Binder variants against a Nocardioides DUF2384 protein

The binder covers a largely nonpolar surface on a DUF2384 domain-containing protein from Nocardioides. This surface takes in the target's N-terminus, a short strand, a central helix with its flanking loops, and the end of the C-terminal helix. The binder is an 82-residue minibinder that meets it with both helices and loops. All structures and changes in binding described here are computed predictions, not measurements.

Target sequence: MHPYFAAIGPFYDEQGAAHWLGNITPRELERRRDRHQVLAMQTLDGTWLFPAWQLTPDGHVLLPLLPALRALAGLDRWLAGAWLINGHPALDGQSPRQALSGGADPKWIATLALQDQNSMVS

Starting binder sequence: LEIDFKKVSFSEAKKKAKEFMKERGLSKEEFIKLAKKLDKYLREEAKKNGEKLAKLESDIAIFFLAAFVIANIGPDLLDKLR

Folding the sequences together gives this model.
């Protein structure tokens, strides 16, 4: 299995994501995807996938995730997903996902994302 | 192929990739070409198993694919693809 795919899953497809986001329309899901208001990535055959862990039972994306998604908007979508689930030294080995679920400051995680992006390109 | 993104930081994966390049005299451009061969190999293996395939659209994502493979399972697969 491709390492990025294996690491980030499981996923919903577009229909499943739209359903769990409160039965939003396909066009509204596309808008949120394009605006980085939901974590999304694409398979080679053009299918859009949405990591299941970001969706809360109340029909939203995990709200603390949003500043990090904006910070990661310039990266390849699979790389952004990998960053969110990767154990991070500044987080004592927790992933950014784990830290955000545990109440870490969303602004601090977004700052970390920007710092790491600069390190990735250099 | 078992890659655990939780075990190895991005900075450690990058370090391992740089060590690989230095030990073999590879430029970053040559390493990215090798990483594209790795991506192609992994896509062909996934296709054989009917598995879905990630659409990687940047050289940075390709770089880190290879970096994480080296960091998790060592350099041998990339050396075979050279």
């Amino acid at each position: 299995m491709h390492p990025y795919f294996a690491a980030i899953g499981p996923f919903y497809d577009e229909q499943g994501a739209a359903h769990w986001l409160g039965n939003i329309t396909p066009r509204e899901l596309e808008r949120r995807r394009d605006r980085h208001q939901v974590l999304a990535m694409q398979t080679l055959d053009g299918t859009w996938l949405f990591p299941a862990w970001q969706l809360t039972p109340d029909g939203h994306v995990l709200l603390p995730l949003l500043p990090a998604l904006r910070a990661l908007a310039g990266l390849d979508r699979w790389l952004a997903g990998a960053w969110l689930i990767n154990g991070h030294p500044a987080l004592d080995g927790q992933s950014p996902r784990q830290a955000l679920s545990g109440g870490a400051d969303p602004k601090w995680i977004a700052t970390l994302a920007l710092q790491d992006q600069n390190s990735m390109v250099s | 192929l078992e890659i655990d993104f939780k075990k190895v930081s991005f900075s450690e994966a990058k370090k391992k990739a740089k060590e690989f390049m230095k030990e073999r005299g590879l430029s970053k451009e040559e390493f990215i070409k090798l990483a594209k061969k790795l991506d192609k190999y992994l896509r062909e293996e996934a296709k054989k198993n009917g598995e879905k395939l990630a659409k990687l659209e940047s050289d940075i994502a390709i770089f880190f694919l290879a970096a994480f493979v080296i960091a998790n399972i060592g350099p041998d697969l990339l050396d075979k693809l050279r």

Each variant carries swaps in the binder and is compared with the parent sequence, meaning the best design up to that point.

The first variant is S9V/F10M. Binder S9 rests on target P89, while binder F10, in the first helix, lies against target L79, A82, W83, N86 and M120 and makes a backbone hydrogen bond to N86. The pair is predicted to render the binder far less potent than the parent sequence. V9 adds target G87, but M10 loses A82 and the hydrogen bond, and binder F5 loses the same two contacts. Methionine probably fills this site less well than a ring, though the swaps are not separated.

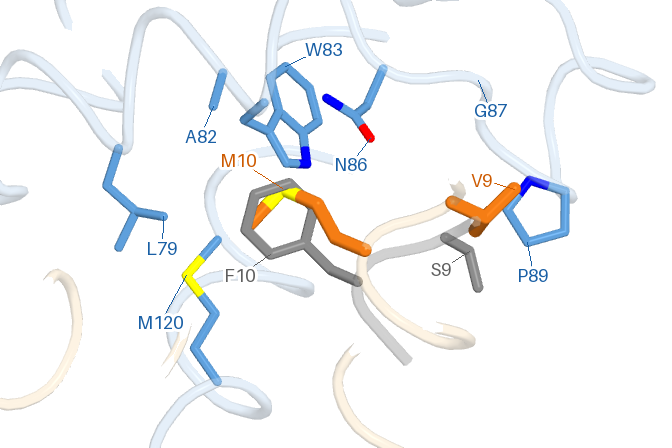
S9V/F10M near target L79, W83, N86 and P89, with old side chains in gray, new ones in orange and target residues in blue. Dashes in these pictures mark polar contacts in a single prediction; the discussion ignores those that don't recur across predictions.

F10M/E51M/A54S joins the same methionine to two swaps in the binder's long loop. There E51 touches target M1 and hydrogen-bonds to its backbone, and A54 meets target H2 and W78. Given these swaps, the variant is expected to fall far short of the parent sequence. M10 keeps only target W83 and M120, M51 has no steady partner, and S54 only grazes the surface. Weakening two parts of the interface at once is the likely cost.

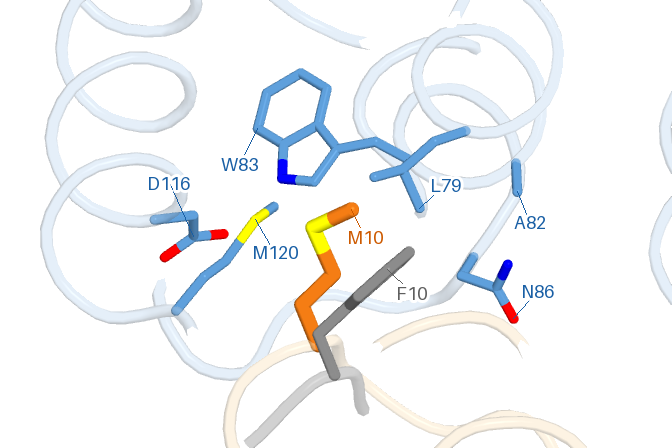
F10M among target L79, A82, W83, N86 and M120.

I3T changes a residue in the binder's N-terminal loop that leans on target P3. If it is introduced, the predicted verdict for binding is essentially no change, and I3 stays. T3 still reaches P3, while binder K6 takes over target I85 from binder F5 and gains a backbone hydrogen bond with target G87. This contact seems not to need a fully nonpolar side chain.

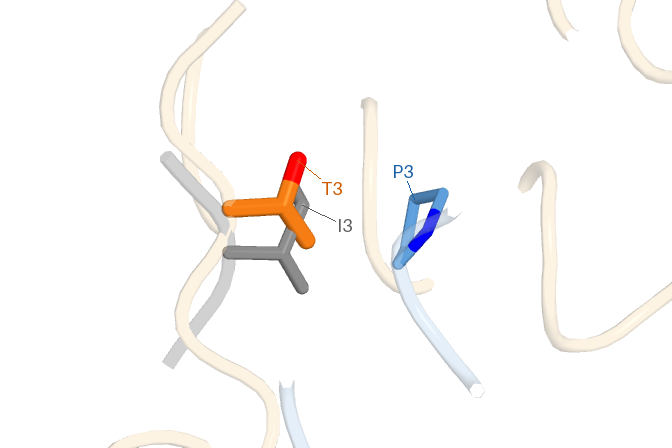
I3T beside target P3.

In F5V/K14Y/E51W, the outgoing binder F5 spans target P3, Y4, A7, A82 and I85, with a backbone hydrogen bond to N86. Binder K14 and E51 hydrogen-bond to the backbones of target S119 and M1, respectively. The modelled result is a much weaker binder than the parent sequence. V5 retains only target A7, Y14 brushes target S122, and W51 finds no lasting contact. Valine may be too short here, but all three positions lose interactions.

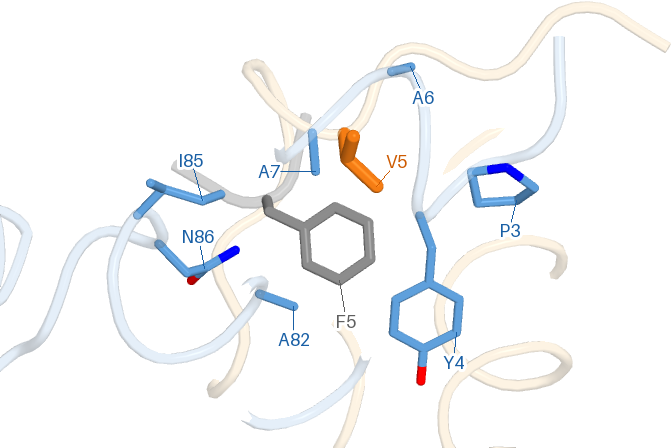
F5V with target P3, Y4, A7, A82, I85 and N86.

L42K/L53M/E57L alters the second helix and the long loop. Binder L42 touches target P3, L53 lies on target L44 and pairs with its backbone, and E57 makes a backbone hydrogen bond to target D76. This variant is expected to bind far less well than the parent sequence. It cannot be placed reliably on the target, so there are no contacts to explain the result.

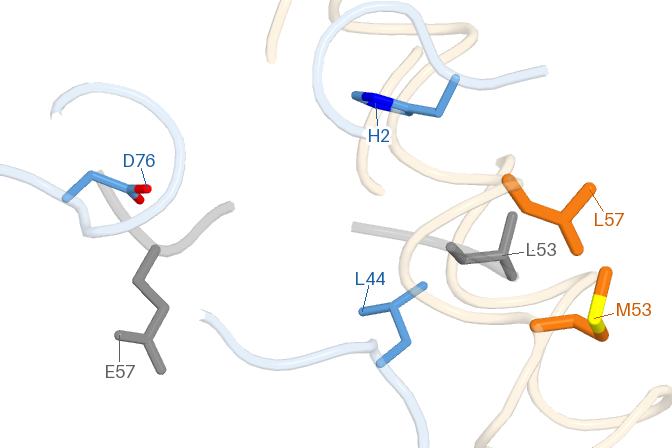
L53M and E57L laid onto the parent's pose, near target H2, L44 and D76.

K14H/I60L faces the target's C-terminal helix. Binder K14 bonds to the backbone of target S119, and I60, in the binder's third helix, touches target L79 and V121. With both swaps, the predicted verdict is improved binding, and the variant becomes the parent sequence. H14 and L60 both settle against target M120, and L60 keeps L79. Closer packing around that methionine plausibly outweighs the lost hydrogen bond, although neither swap can take the credit alone.

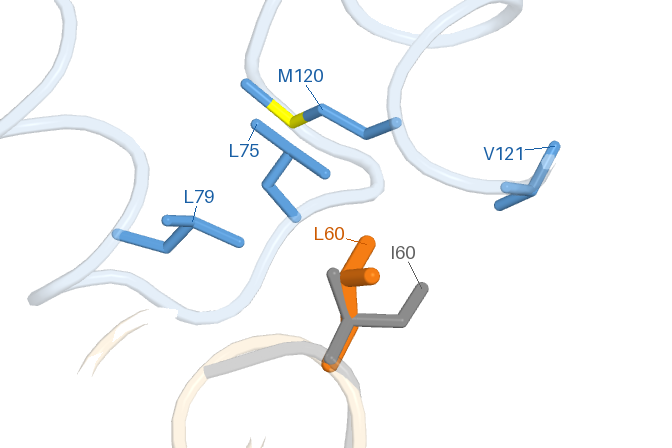
I60L with target L75, L79, M120 and V121.

F5L/L65Y/F68W includes two binder residues that share target P3 and Y4. Of these, F5 also reaches target A7, A82 and N86, and L65 reaches target H2. Binder F68 only skims target N86. The swaps are predicted to leave the binder far less potent than its parent. L5 loses A82, while Y65 and W68 keep their partners. Nearby, binder D39 and L56 lose target H2, and binder L42 lets go of P3, which suggests that the bulkier tyrosine may displace the target's N-terminus.

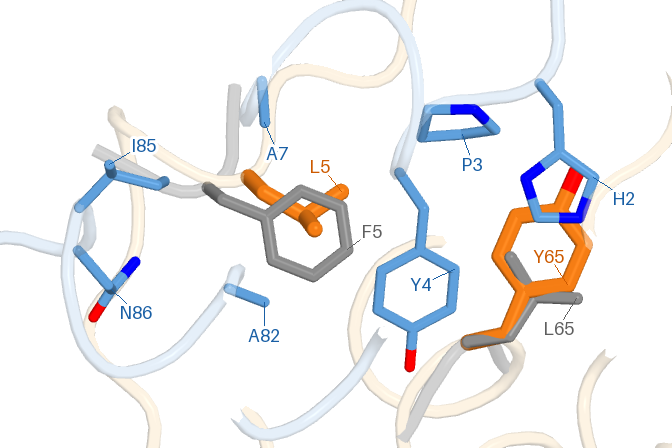
F5L and L65Y around target H2, P3, Y4, A7 and A82.

L65D changes only the binder leucine that lies against target H2, P3 and Y4. Given this swap, binding is expected to fall far below that of the parent sequence. D65 hardly reaches target H2 and F5. Binder D39, L42 and F5 also lose target H2, P3 and A82, respectively. A short, charged side chain probably cannot provide the nonpolar support that holds the target's N-terminus in place.

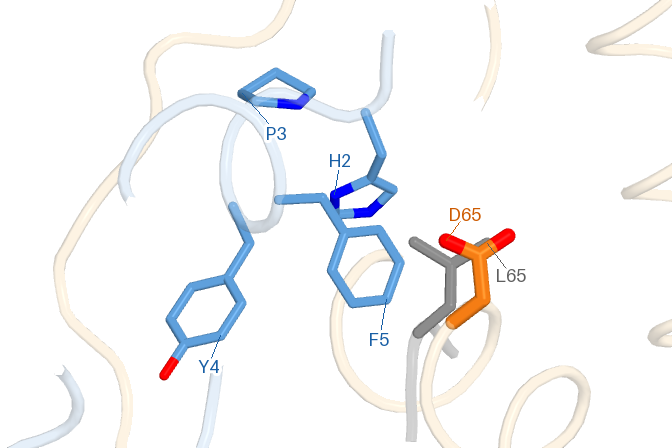
L65D beside target H2, P3, Y4 and F5.

H14E/L60N replaces two binder residues that touch target M120, with L60 also on target L79. If the pair is introduced, the computed verdict is impaired binding. E14 makes only glancing contact with target S119, as N60 does with L79 and M120. Loss of packing around M120 from both positions is a reasonable explanation, but the share of each is unknown.

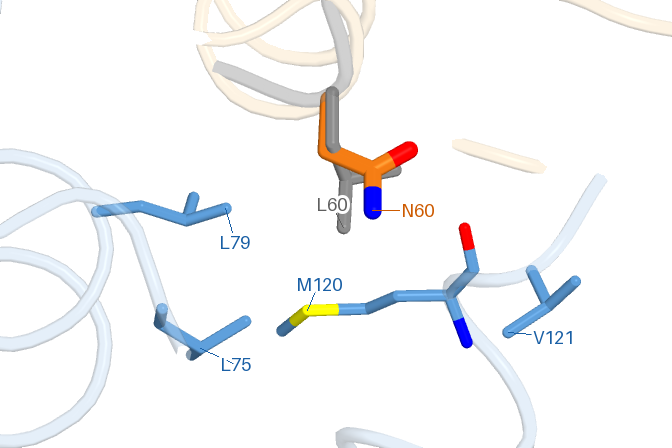
L60N with target L75, L79, M120 and V121.

F10I/A61K swaps the binder ring that sits among target L79, A82, W83, N86 and M120. It also replaces binder A61, which touches target D76 and makes a backbone hydrogen bond to target Y4. The prediction is a far less potent binder than the parent sequence. No dependable bound arrangement emerges. Removing the ring or crowding a lysine into the alanine's space could each be responsible.

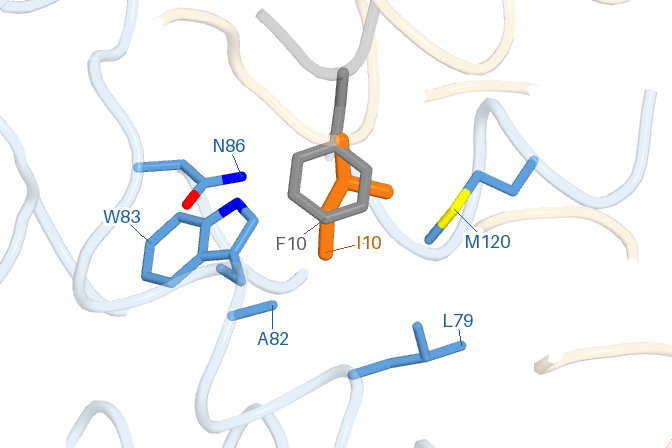
F10I with target L79, A82, W83, N86 and M120.

Next is K6L/L56V/A61V. Binder K6 lightly brushes target I85, N86 and G87, L56 lies on target H2, Y4 and W78, and A61 meets target Y4 and D76. The variant is expected to roughly equal the parent sequence in binding, and it is not carried forward. V56 gives up most of its contact, but V61 adds packing against target Y4 and L79, and binder L6 and F68 settle on target N86. The gains and losses may cancel.

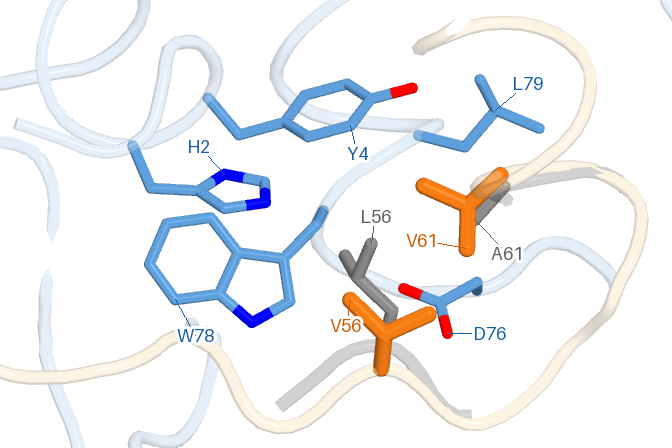
L56V and A61V near target H2, Y4, D76, W78 and L79.

In K52P/S58G/L60Q, binder K52 starts against target F5 and T43, with a salt bridge to target D45. S58 makes a backbone hydrogen bond to target D76, and L60 covers target L79 and M120. The predicted verdict is little or no change in binding, so the parent sequence stays. P52 keeps only target F5, G58 has no stable contact, and Q60 sits loosely. Binder H14 moves from target M120 to S122, and binder K28 bonds to the backbone of target V121. These new contacts may compensate, so leucine at position 60 appears replaceable in some settings.

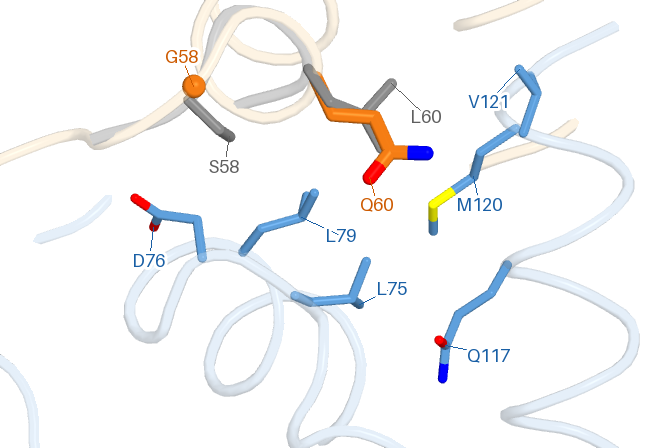
S58G and L60Q near target D76, L79, M120 and V121.

L53Q changes the binder loop residue that rests on target L44 and pairs with it backbone to backbone. The swap is predicted to render the binder more potent, and it joins the parent sequence. Q53 keeps both interactions, so the contacts do not explain the gain. One possibility is that a polar side chain better suits a partly exposed position whose backbone does much of the work.

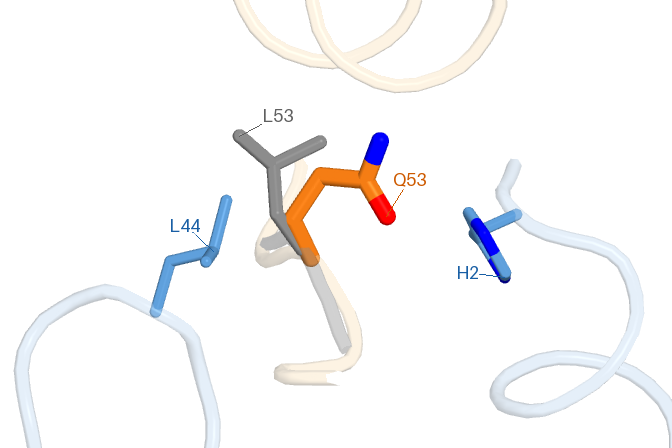
L53Q with target H2 and L44.

F10A cuts the binder ring lying against target L79, A82, W83, N86 and M120 down to a methyl group. Given this swap alone, the variant is expected to fall far short of the parent sequence. A10 makes only faint contact with N86 and M120, while target H2 trades its contact with binder L56 for a hydrogen bond with binder Q53. The likely cause is a large nonpolar patch left uncovered, which also fits the methionine and isoleucine variants.

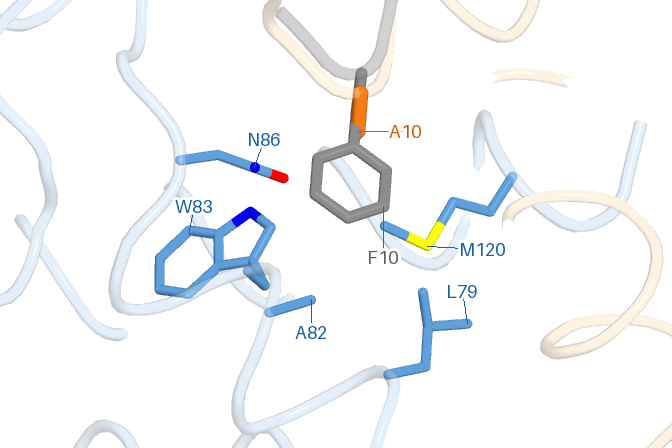
F10A among target L79, A82, W83, N86 and M120.

K55T/L56H/E57Y rewrites three consecutive loop residues. Binder K55 pairs with the backbone of target Q42 and lies along Q42, T43 and L44. L56 covers target H2, Y4 and W78, and the E57 backbone bonds to target D76. With these swaps, the computed verdict is about the same binding, and the parent sequence is kept. T55 preserves the backbone pairing, H56 moves to target L44, and Y57 takes over H2, Y4 and W78. The loop seems able to rearrange so that a different residue covers the same aromatic patch.

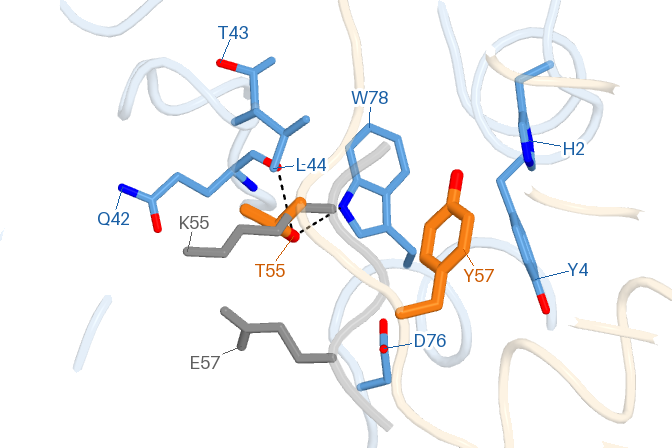
K55T and E57Y near target H2, Y4, Q42, T43 and W78.

Q53N/A61L shortens the binder residue paired with target L44 and enlarges the alanine beside target Y4 and D76. The pair is predicted to make the binder far less potent than the parent sequence. N53 keeps the same contacts, and L61 adds packing on target Y4, W78 and L79, so lost contacts are not the explanation. Leucine may overfill a space that accepts valine, which would also fit the lysine variant, but an effect of N53 cannot be excluded.

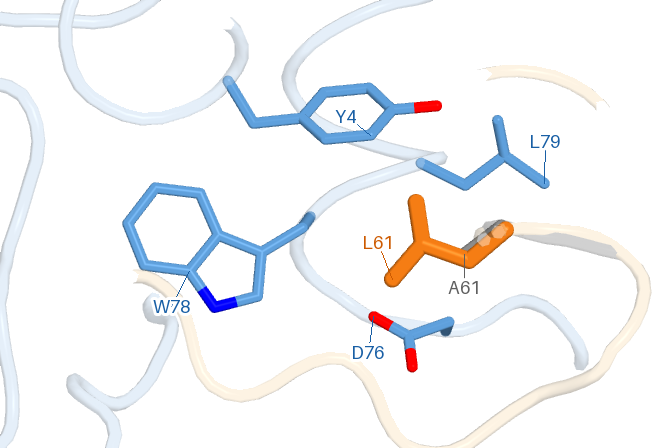
A61L with target Y4, D76, W78 and L79.

H14Y replaces the binder histidine that rests on target M120. The variant is expected to fall short of the parent sequence in binding. Y14 holds no steady contact with the target, much as it only brushes the surface in F5V/K14Y/E51W. The larger ring probably cannot take up the histidine's position beside M120.

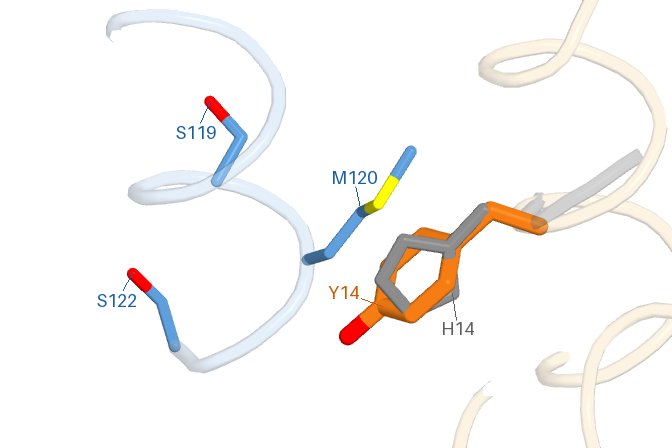
H14Y near target S119, M120 and S122.

F5M/R43N/A54V alters three separate segments. Binder F5 spans target P3, Y4, A7, A82 and I85, R43 touches target L44, and A54 meets target H2 and W78. If these swaps are introduced, the predicted verdict is improved binding, and all three are kept. V54 adds target Y4 and F5, and N43 stays on L44. M5 holds P3, Y4, A7 and the backbone bond to target N86 but releases A82 and I85, the latter passing to binder K6. Binder F10 loses its bond to N86, and binder L56 loses H2. Fuller packing by valine is a plausible source of the gain, though no variant isolates it. M5 has the same partners as the earlier L5, so those contacts alone do not account for the different outcomes.

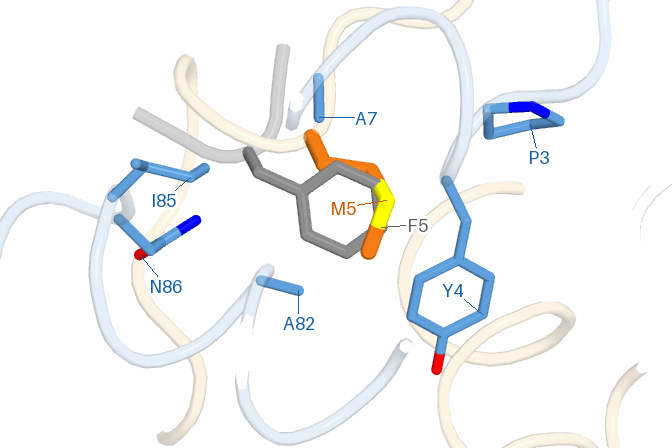
F5M with target P3, Y4, A7, A82, I85 and N86.

This last variant is the best design overall. It carries F5M/K14H/R43N/L53Q/A54V/I60L, has a confidently modelled interface, and is predicted to bind far better than the starting binder.

Final binder sequence: LEIDMKKVSFSEAHKKAKEFMKERGLSKEEFIKLAKKLDKYLNEEAKKNGEKQVKLESDLAIFFLAAFVIANIGPDLLDKLR

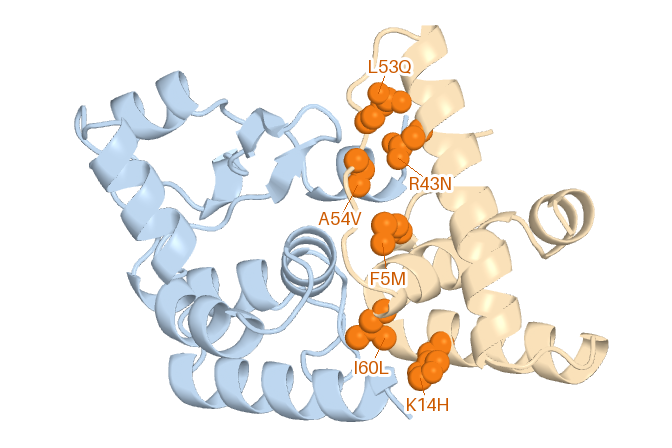
The whole final complex, with the target in pale blue, the binder in pale orange and side chains that differ from the start as orange spheres.

Against this target, the predictions favor two nonpolar anchors, each supported by a single swap. One is binder F10, on the patch formed by target L79, A82, W83 and M120. The other is binder L65, against target H2, P3 and Y4, with binder D39 and L42 helping to hold the same segment. Beside target M120, histidine is favored over tyrosine at binder position 14.

With less certainty, because the swaps come in groups, the predictions favor leucine at binder position 60, methionine or phenylalanine at 5, valine at 54, and nothing larger than valine at 61. They also favor a long loop that keeps the backbones of positions 53 and 55 paired with target L44 and Q42, carries glutamine at 53, and lays a bulky side chain over target Y4 and W78. They argue against smaller or nonaromatic residues at position 10, aspartate at 65, and combinations that strip contacts from several parts of the interface without supplying new ones.